# Shaping a nanobody against isoprenylcysteine carboxyl methyltransferase

The target is isoprenylcysteine carboxyl methyltransferase: MKARAFTPLLVGALVTQRLLELRHARQNERLARQAGATEHGRGHYPAIVLLHAAWLAGLLLEGRQSSQPINKPALATALALQVLRYKVMNDLGVYWNTRILIWPGAKRVEKGTYRFIRHPNYWVVMAELYVVPQIVQAHKTSLVGGTLNLLLLHFIRIPAEEKALRNYDQQA

The starting nanobody, numbered sequentially along its chain, is: EVQLVESGGGLVQTGDSLRLSCAASGSNVSDYMMAWFRQAPGKQRELVARVARFYPPGYADFAKVRFTISRDTAKQTVYLQMSSLRPEDTAVYYCAVVTDDEMYWGQGTQVTVSS

Backbone model:
């Protein structure tokens, strides 16, 4: 199958997935707030939304221009990432969200020996931003979208979340 | 337009099991997330568990081992199976439905766990 023929199916599936995940996240957020959770770092959230929307638009526009066949190894990698994505969502359970929410008594911790996977959802999403455009030969979307998300994650999102957790620990 | 009626609460002893039920009225309630909360006297309300349509059930940390949430979509009823109850589980248990716009709450059912 050629990349341009697959691109609308891929984008349609991703948009559907993102909308269902946003609905789920909003419902989790409502439950969290009723349990006393507070939101932190909200000022940069619109930038995250815009980046992912622009990435989807770039994926559609660039992928539709390619007459090359789909990249089957990239497709296989993306499917493995989807499995990992849903495992991370299941492991976080009621705590999974697209926003930074701090729950009462949330002294979590570093129970794991896996400090580098402290934010596993962020890293799965990062990998998806680089790999998924490769399915349809959308190399520019992969490089630009993935790199911008990496910068936003490293310089803004993770520091904001870690600051929120430190402030909560000091108040406890 | 969703109404919720909890039942199954009562006085039990430490180590007992208890099943709470929450009957929902309204169209398409099974399409929404449903949850159990609890509130002990003088404490903040806390989430116990939730069930969602396209995702596995989720639990608060204190509930992961001892409590199970399930849903019967034909009866529009959600259950909370509570096992190995402890005095710390004493609270009013509330059922909730999370729609796209707002949350609906039941009136609650008292669970008291004696030593």
């Amino acid at each position: 199958m050629k990349a341009r023929a697959f691109t609308p199916l891929l984008v349609g599936a991703l948009v559907t997935q993102r909308l269902l995940e946003l609905r789920h996240a909003r419902q989790n957020e409502r439950l969290a707030r009723q349990a006393g959770a507070t939101e932190h770092g909200r000022g940069h959230y619109p930038a995250i939304v815009l980046l992912h929307a622009a990435w989807l638009a770039g994926l559609l526009l660039e992928g539709r221009q390619s007459s090359q066949p789909i990249n089957k190894p990239a497709l296989a990698t993306a499917l493995a990432l989807q499995v990992l994505r849903y495992k991370v969502m299941n492991d976080l359970g009621v705590y999974w969200n697209t926003r930074i929410l701090i729950w009462p008594g949330a002294k979590r911790v570093e129970k794991g020996t896996y400090r580098f996977i402290r934010h596993p959802n962020y890293w799965v999403v990062m990998a998806e931003l680089y790999v998924v455009p490769q399915i349809v030969q959308a190399h520019k979307t992969s490089l630009v979208g993935g790199t911008l998300n990496l910068l936003l994650l490293h310089f803004i999102r993770i520091p904001a979340e870690e600051k929120a957790l430190r402030n909560y620990d000091q108040q406890a | 337009e969703v109404q919720l009626v909890e039942s199954g609460g009562g006085l039990v002893q430490t180590g007992d099991s208890l099943r709470l039920s929450c009957a929902a009225s309204g169209s398409n309630v099974s399409d929404y997330m449903m949850a159990w909360f609890r509130q002990a006297p003088g404490k903040q309300r806390e989430l116990v568990a939730r069930v969602a349509r396209f995702y596995p059930p989720g639990y608060a940390d204190f509930a992961k081992v001892r409590f199970t949430i399930s849903r019967d979509t034909a009866k529009q009823t959600v259950y909370l199976q509570m096992s190995s109850l402890r005095p710390e589980d004493t609270a009013v248990y509330y059922c909730a439905v999370v729609t796209d716009d707002e949350m609906y709450w039941g009136q609650g059912t008292q669970v008291t766990v004696s030593s």

All structures and effects on binding described here are a prediction model's estimates, not measurements.

## The CDR loops and the target's R23 to L31 helix

Round 1 combines M33->I in CDR1 with D100->H and D101->G in CDR3, and the predicted effect is strongly negative. In the starting nanobody, M33 rests against target Q27 and L31, while D100 forms a salt bridge with target R23. The variant has no reliable pose, so the lost charge pair is only one possible cause.

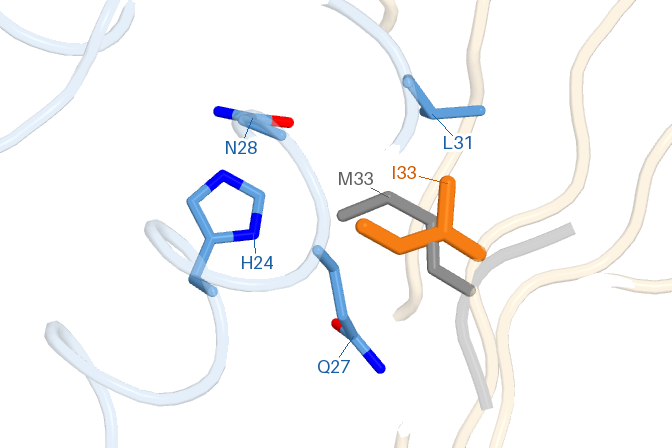
M33->I is shown near target Q27 and L31, with the old side chain gray, the new one orange and target residues blue. Throughout, dashed lines are the polar contacts of just the one model drawn; the text goes by what most predictions agree on, which may be fewer bonds.

Round 2 makes A52->P, F54->G and Y55->G in CDR2, a set computed to be highly unfavorable. Of these positions, only Y55 has substantial contacts, lying against target H24, Y86 and M89. Removing its ring may be why the nanobody cannot be placed confidently, though proline and glycine could also reshape the loop.

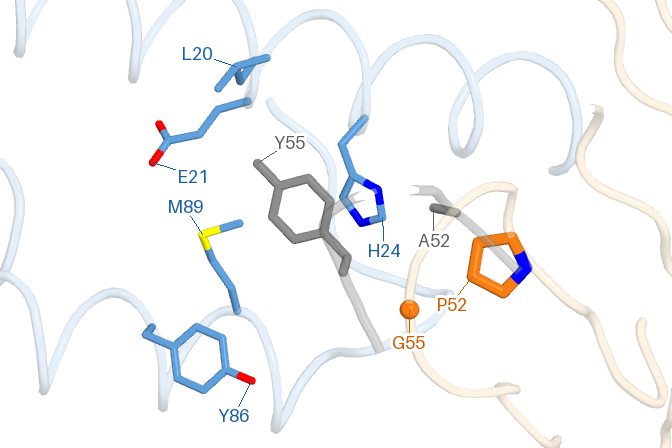
Y55->G and A52->P are shown with target H24, Y86 and M89.

In round 3, R50->H in CDR2 and D101->Y have a strongly negative predicted effect. Binder R50 hydrogen-bonds to target H24, N28 and the G93 backbone, whereas D101 only grazes target R30. No dependable pose emerges to show what replaces these contacts.

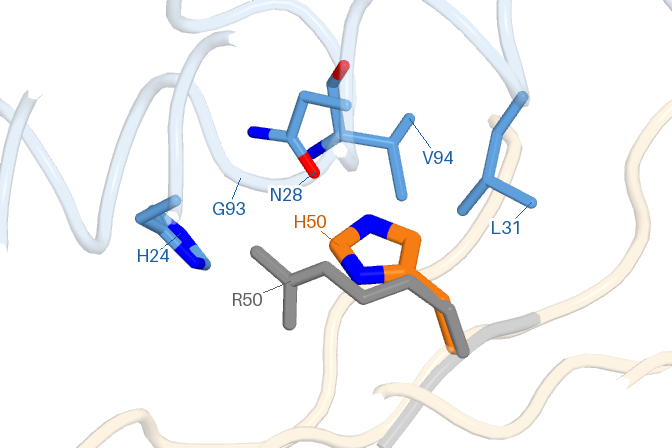
R50->H is overlaid on the earlier pose, near target H24, N28 and G93.

Round 4 tests R50->H alone, which is computed to be unfavorable. Histidine touches target L31 and V94 but makes none of arginine's hydrogen bonds, probably because it is too short to reach those partners.

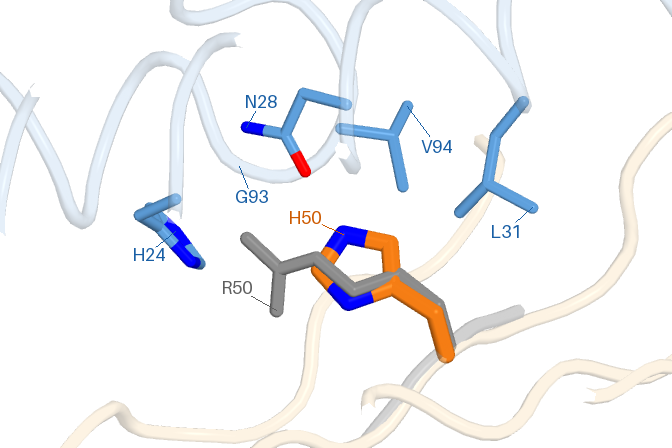
R50->H is shown among target H24, N28, L31 and V94.

Round 5 brings Y32->I in CDR1 together with D100->N and D101->Y; the predicted effect is negative. Asparagine keeps the backbone hydrogen bond to target R30 but, being neutral, loses the salt bridge to target R23. Binder D31 pairs with that arginine instead, apparently without making up the difference.

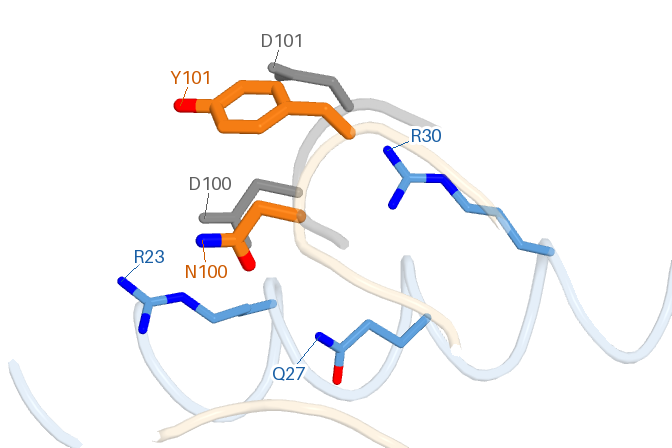
D100->N and D101->Y appear beside target R23, Q27 and R30.

For round 6, D31->E, Y55->D and E102->M are computed to be very unfavorable, and the pose becomes uncertain. Binder D31 and E102 hardly meet the target, so the likelier culprit is the small, charged aspartate replacing a ring that packs against target Y86 and M89.

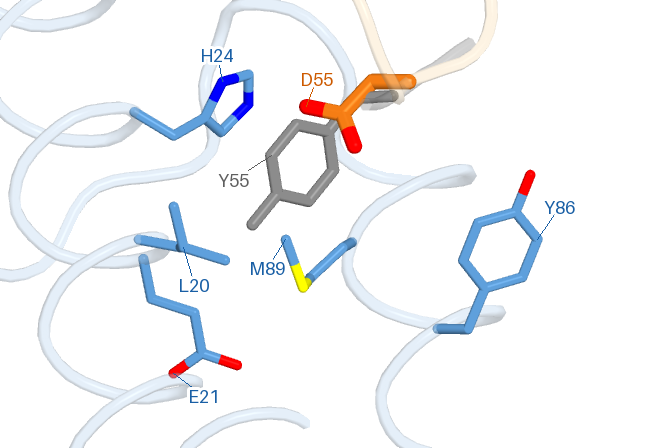
Y55->D is shown with target H24, Y86 and M89.

Round 7 tries Y55->H, D100->Y and D101->Q, with a sharply negative predicted effect. This shrinks the CDR2 ring and removes the acid paired with target R23. Without a trustworthy pose, the contacts cannot say which matters more.

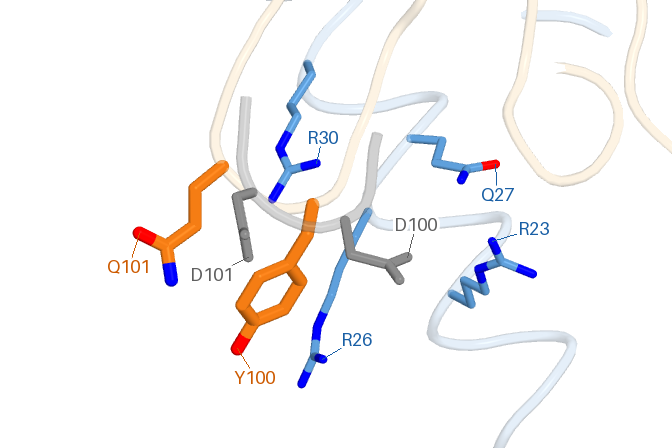
D100->Y and D101->Q are overlaid on the earlier pose, near target R23 and R30.

G58->E in CDR2 and V98->I in CDR3 make up round 8 and are computed to be unfavorable. Binder V98 already sits against target Q27, R30 and L31, so isoleucine may crowd the helix, while glutamate brings charge near the nonpolar target V94. Both ideas are tentative, since the variant's placement is unclear.

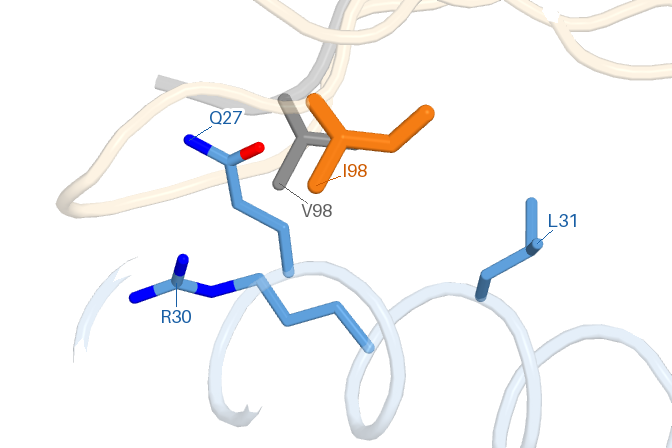
V98->I is shown against target Q27, R30 and L31.

Round 9 pairs R50->Q with Y55->I, and the predicted effect is negative. Like histidine, glutamine contacts target L31 and V94 without arginine's hydrogen bonds. Isoleucine retains target H24 but no longer reaches Y86 or M89. The starting nanobody remains the current lead.

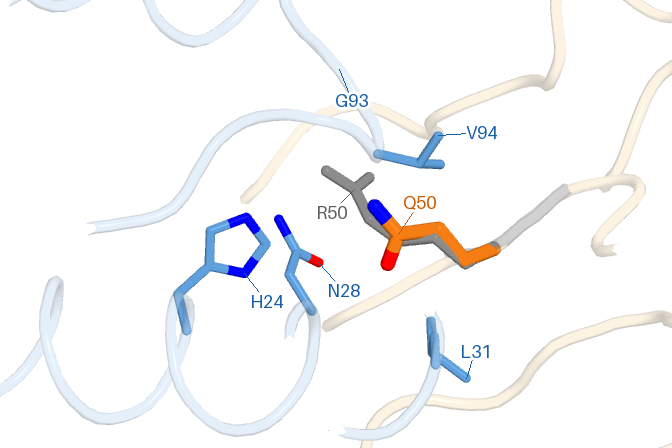
R50->Q appears among target H24, N28, L31 and V94.

## Around target Q27, R23 and N90

In round 10, the single substitution M33->S is computed to be favorable and becomes the current lead. Methionine packs against target Q27 and L31; serine gives up L31 but hydrogen-bonds to Q27. A small hydroxyl seems to suit this amide better than a long nonpolar chain, even though binder R50 loses its bond to the target G93 backbone.

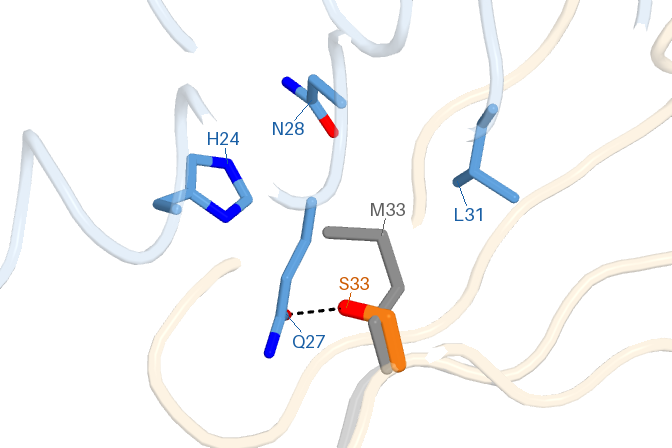
M33->S is shown beside target Q27 and L31.

Round 11 adds Y32->D and P56->G, with a positive predicted effect, and both are carried forward. Where tyrosine only brushes target R23, aspartate forms a salt bridge. In CDR2, proline's packing against target Y86 and N90 gives way to a backbone hydrogen bond with N90, perhaps helped by glycine's flexibility. Either substitution could account for the gain.

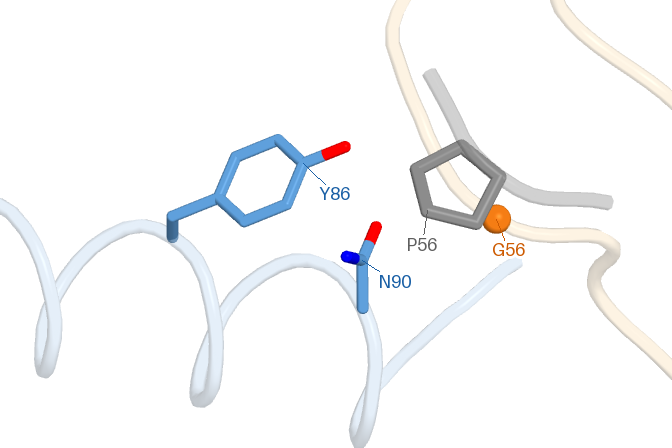
P56->G is shown with target Y86 and N90.

Round 12 introduces Y55->F and, in CDR3, M103->L. The predicted effect is about neutral, so the current lead stays. Phenylalanine keeps tyrosine's packing and adds target L20 and E21, suggesting that the hydroxyl is dispensable. Meanwhile, leucine holds target Q34 but loses R30, and backbone hydrogen bonds to target Y86 and N90 disappear.

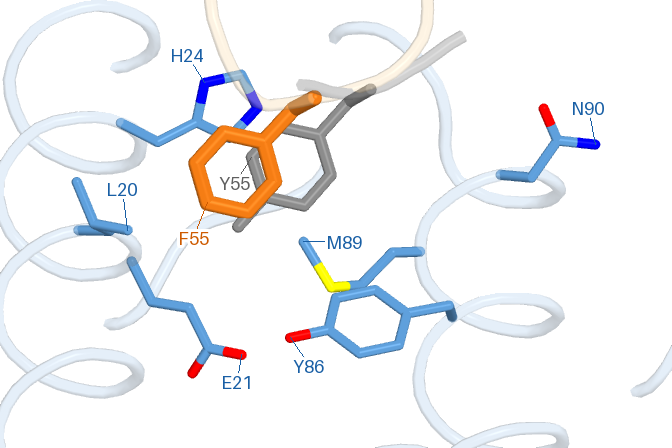
Y55->F appears among target L20, E21, H24, Y86 and M89.

Round 13 makes D32->I, Y59->S and D100->L, together computed to be unfavorable. Both existing salt bridges to target R23 vanish, although leucine packs against it and binder D31 again supplies a charge partner. Position 59 in CDR2 is marginal before and after, so the lost acids are the more plausible cause.

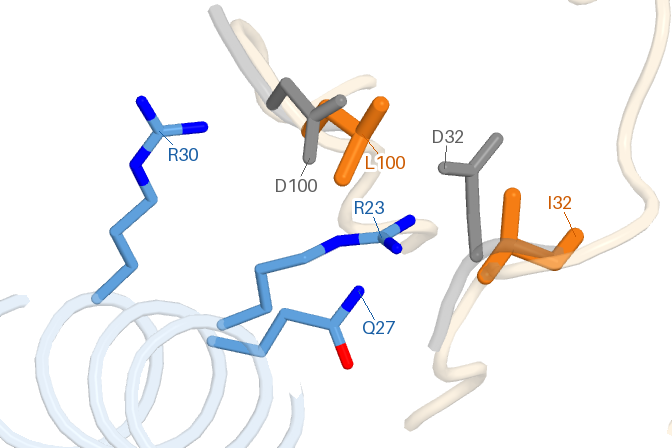
D100->L and D32->I are shown near target R23, Q27 and R30.

## The target's G93 to Y95 loop and neighboring helices

With D31->S, G58->W and V98->A in round 14, the predicted effect is positive, and the variant becomes the current lead. Tryptophan covers target G93, V94 and Y95, a loop that glycine scarcely reaches. Alanine still packs against target Q27 and L31, but gives up valine's contact with R30 and backbone bond to Q27.

The backbone bond at binder position 31 moves from target R23 to Q27, which also gains hydrogen bonds from binder S33 and D100. The smaller alanine may let the loops settle closer, but no substitution can be credited alone.

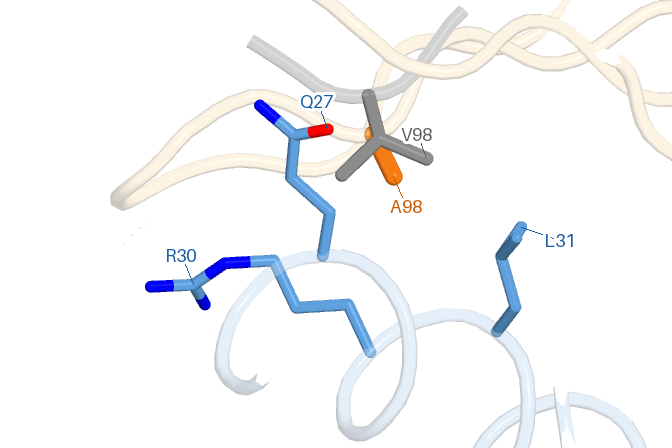
V98->A is shown against target Q27, R30 and L31.

Round 15 applies D32->Y and Y55->F, which are computed to make little difference and are not kept. Phenylalanine preserves the packing against target H24, Y86, M89 and N90. Position 32 loses its salt bridge to target R23, so that bridge appears dispensable here, perhaps because binder D100 remains.

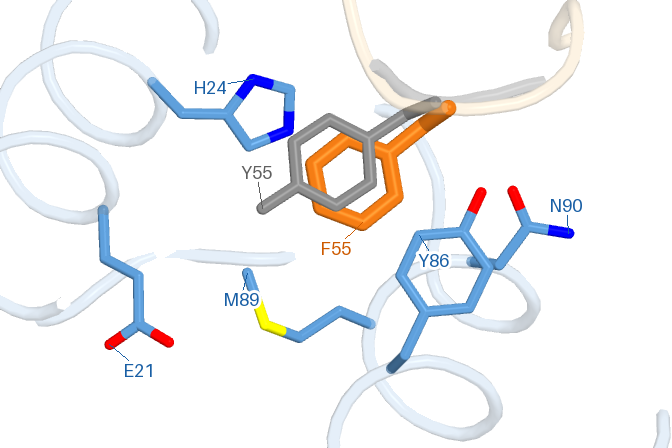
Y55->F is shown with target H24, Y86, M89 and N90.

In round 16, S31->A has an essentially neutral predicted effect, leaving the current lead in place. The hydrogen bond to target Q27 runs through the binder's backbone, and alanine makes it too.

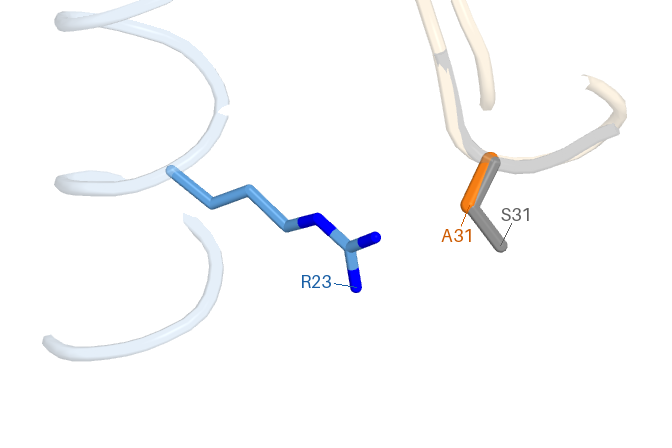
S31->A appears near target R23.

Round 17 combines S31->L and Y55->P, and is computed to be highly unfavorable. Leucine has no lasting target contact, and binder positions 31 and 33 both lose their hydrogen bonds to target Q27. Proline keeps tyrosine's packing partners and adds a backbone bond to target Y86. The contacts therefore point toward CDR1, though losing the aromatic ring may also matter.

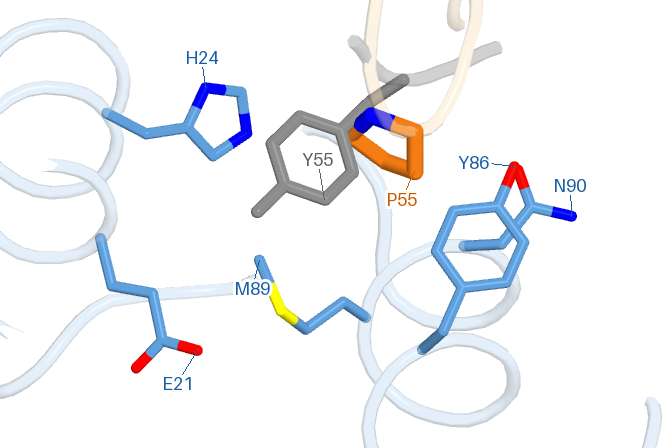
Y55->P is shown among target H24, Y86, M89 and N90.

For R50->P, F54->L and D100->E in round 18, the predicted effect is strongly negative. No credible pose remains, so the cause is unresolved. Proline cannot reproduce arginine's hydrogen bond to target N28 and may distort the strand. Glutamate keeps the charge but may fit less well between target R23 and Q27.

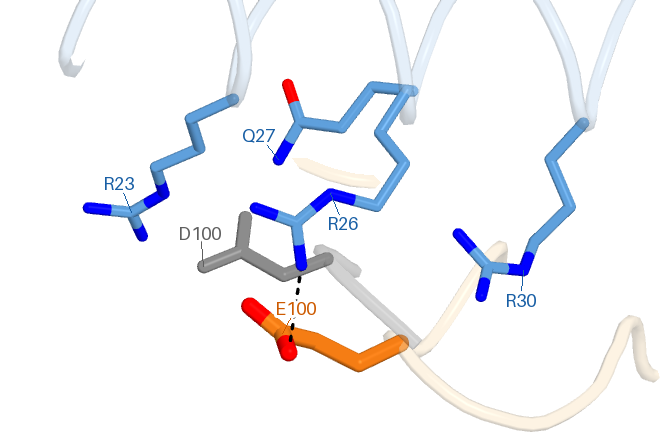
D100->E is shown beside target R23, Q27 and R30.

## The whole interface

The best design is the lead from round 14, carrying D31->S, Y32->D, M33->S, P56->G, G58->W and V98->A. It is computed to be far more favorable than the start, with a confidently predicted interface.

Its sequence is: EVQLVESGGGLVQTGDSLRLSCAASGSNVSSDSMAWFRQAPGKQRELVARVARFYGPWYADFAKVRFTISRDTAKQTVYLQMSSLRPEDTAVYYCAVATDDEMYWGQGTQVTVSS

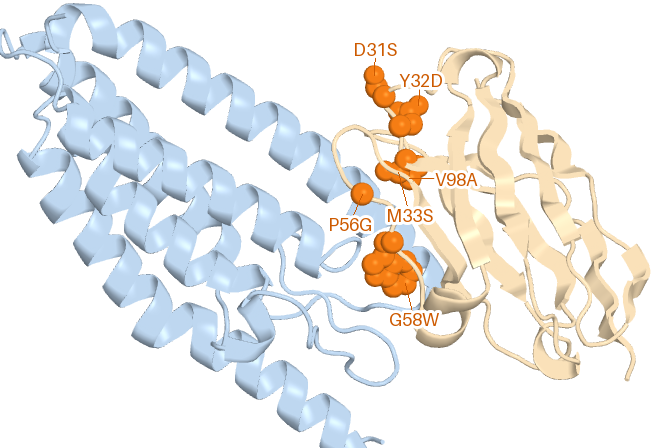
The final complex shows the target in pale blue and the binder in pale orange, with side chains that differ from the start as orange spheres.

Along the target's R23 to L31 helix, the predictions favor a small hydrogen-bonding side chain at binder position 33, the only gain isolated by a single substitution. Less directly, they support a small residue at 98 and aspartate at 100, facing target R23. A second acid at 32 seems optional, and position 31 accepts serine or alanine.

In CDR2, the predictions favor arginine at 50 to reach target N28, and tyrosine or phenylalanine at 55 against target H24, Y86 and M89. Glycine at 56 and tryptophan at 58 belong to favorable combinations, meeting target N90 and the G93 to Y95 loop respectively. Binder framework residues F37, R45, L47 and W105 also contact the target but remain untested.

The predictions argue against shortening binder R50. They also disfavor combinations that replace D100, put anything tried other than tyrosine or phenylalanine at 55, or strip CDR1 of its hydrogen bonds to target Q27.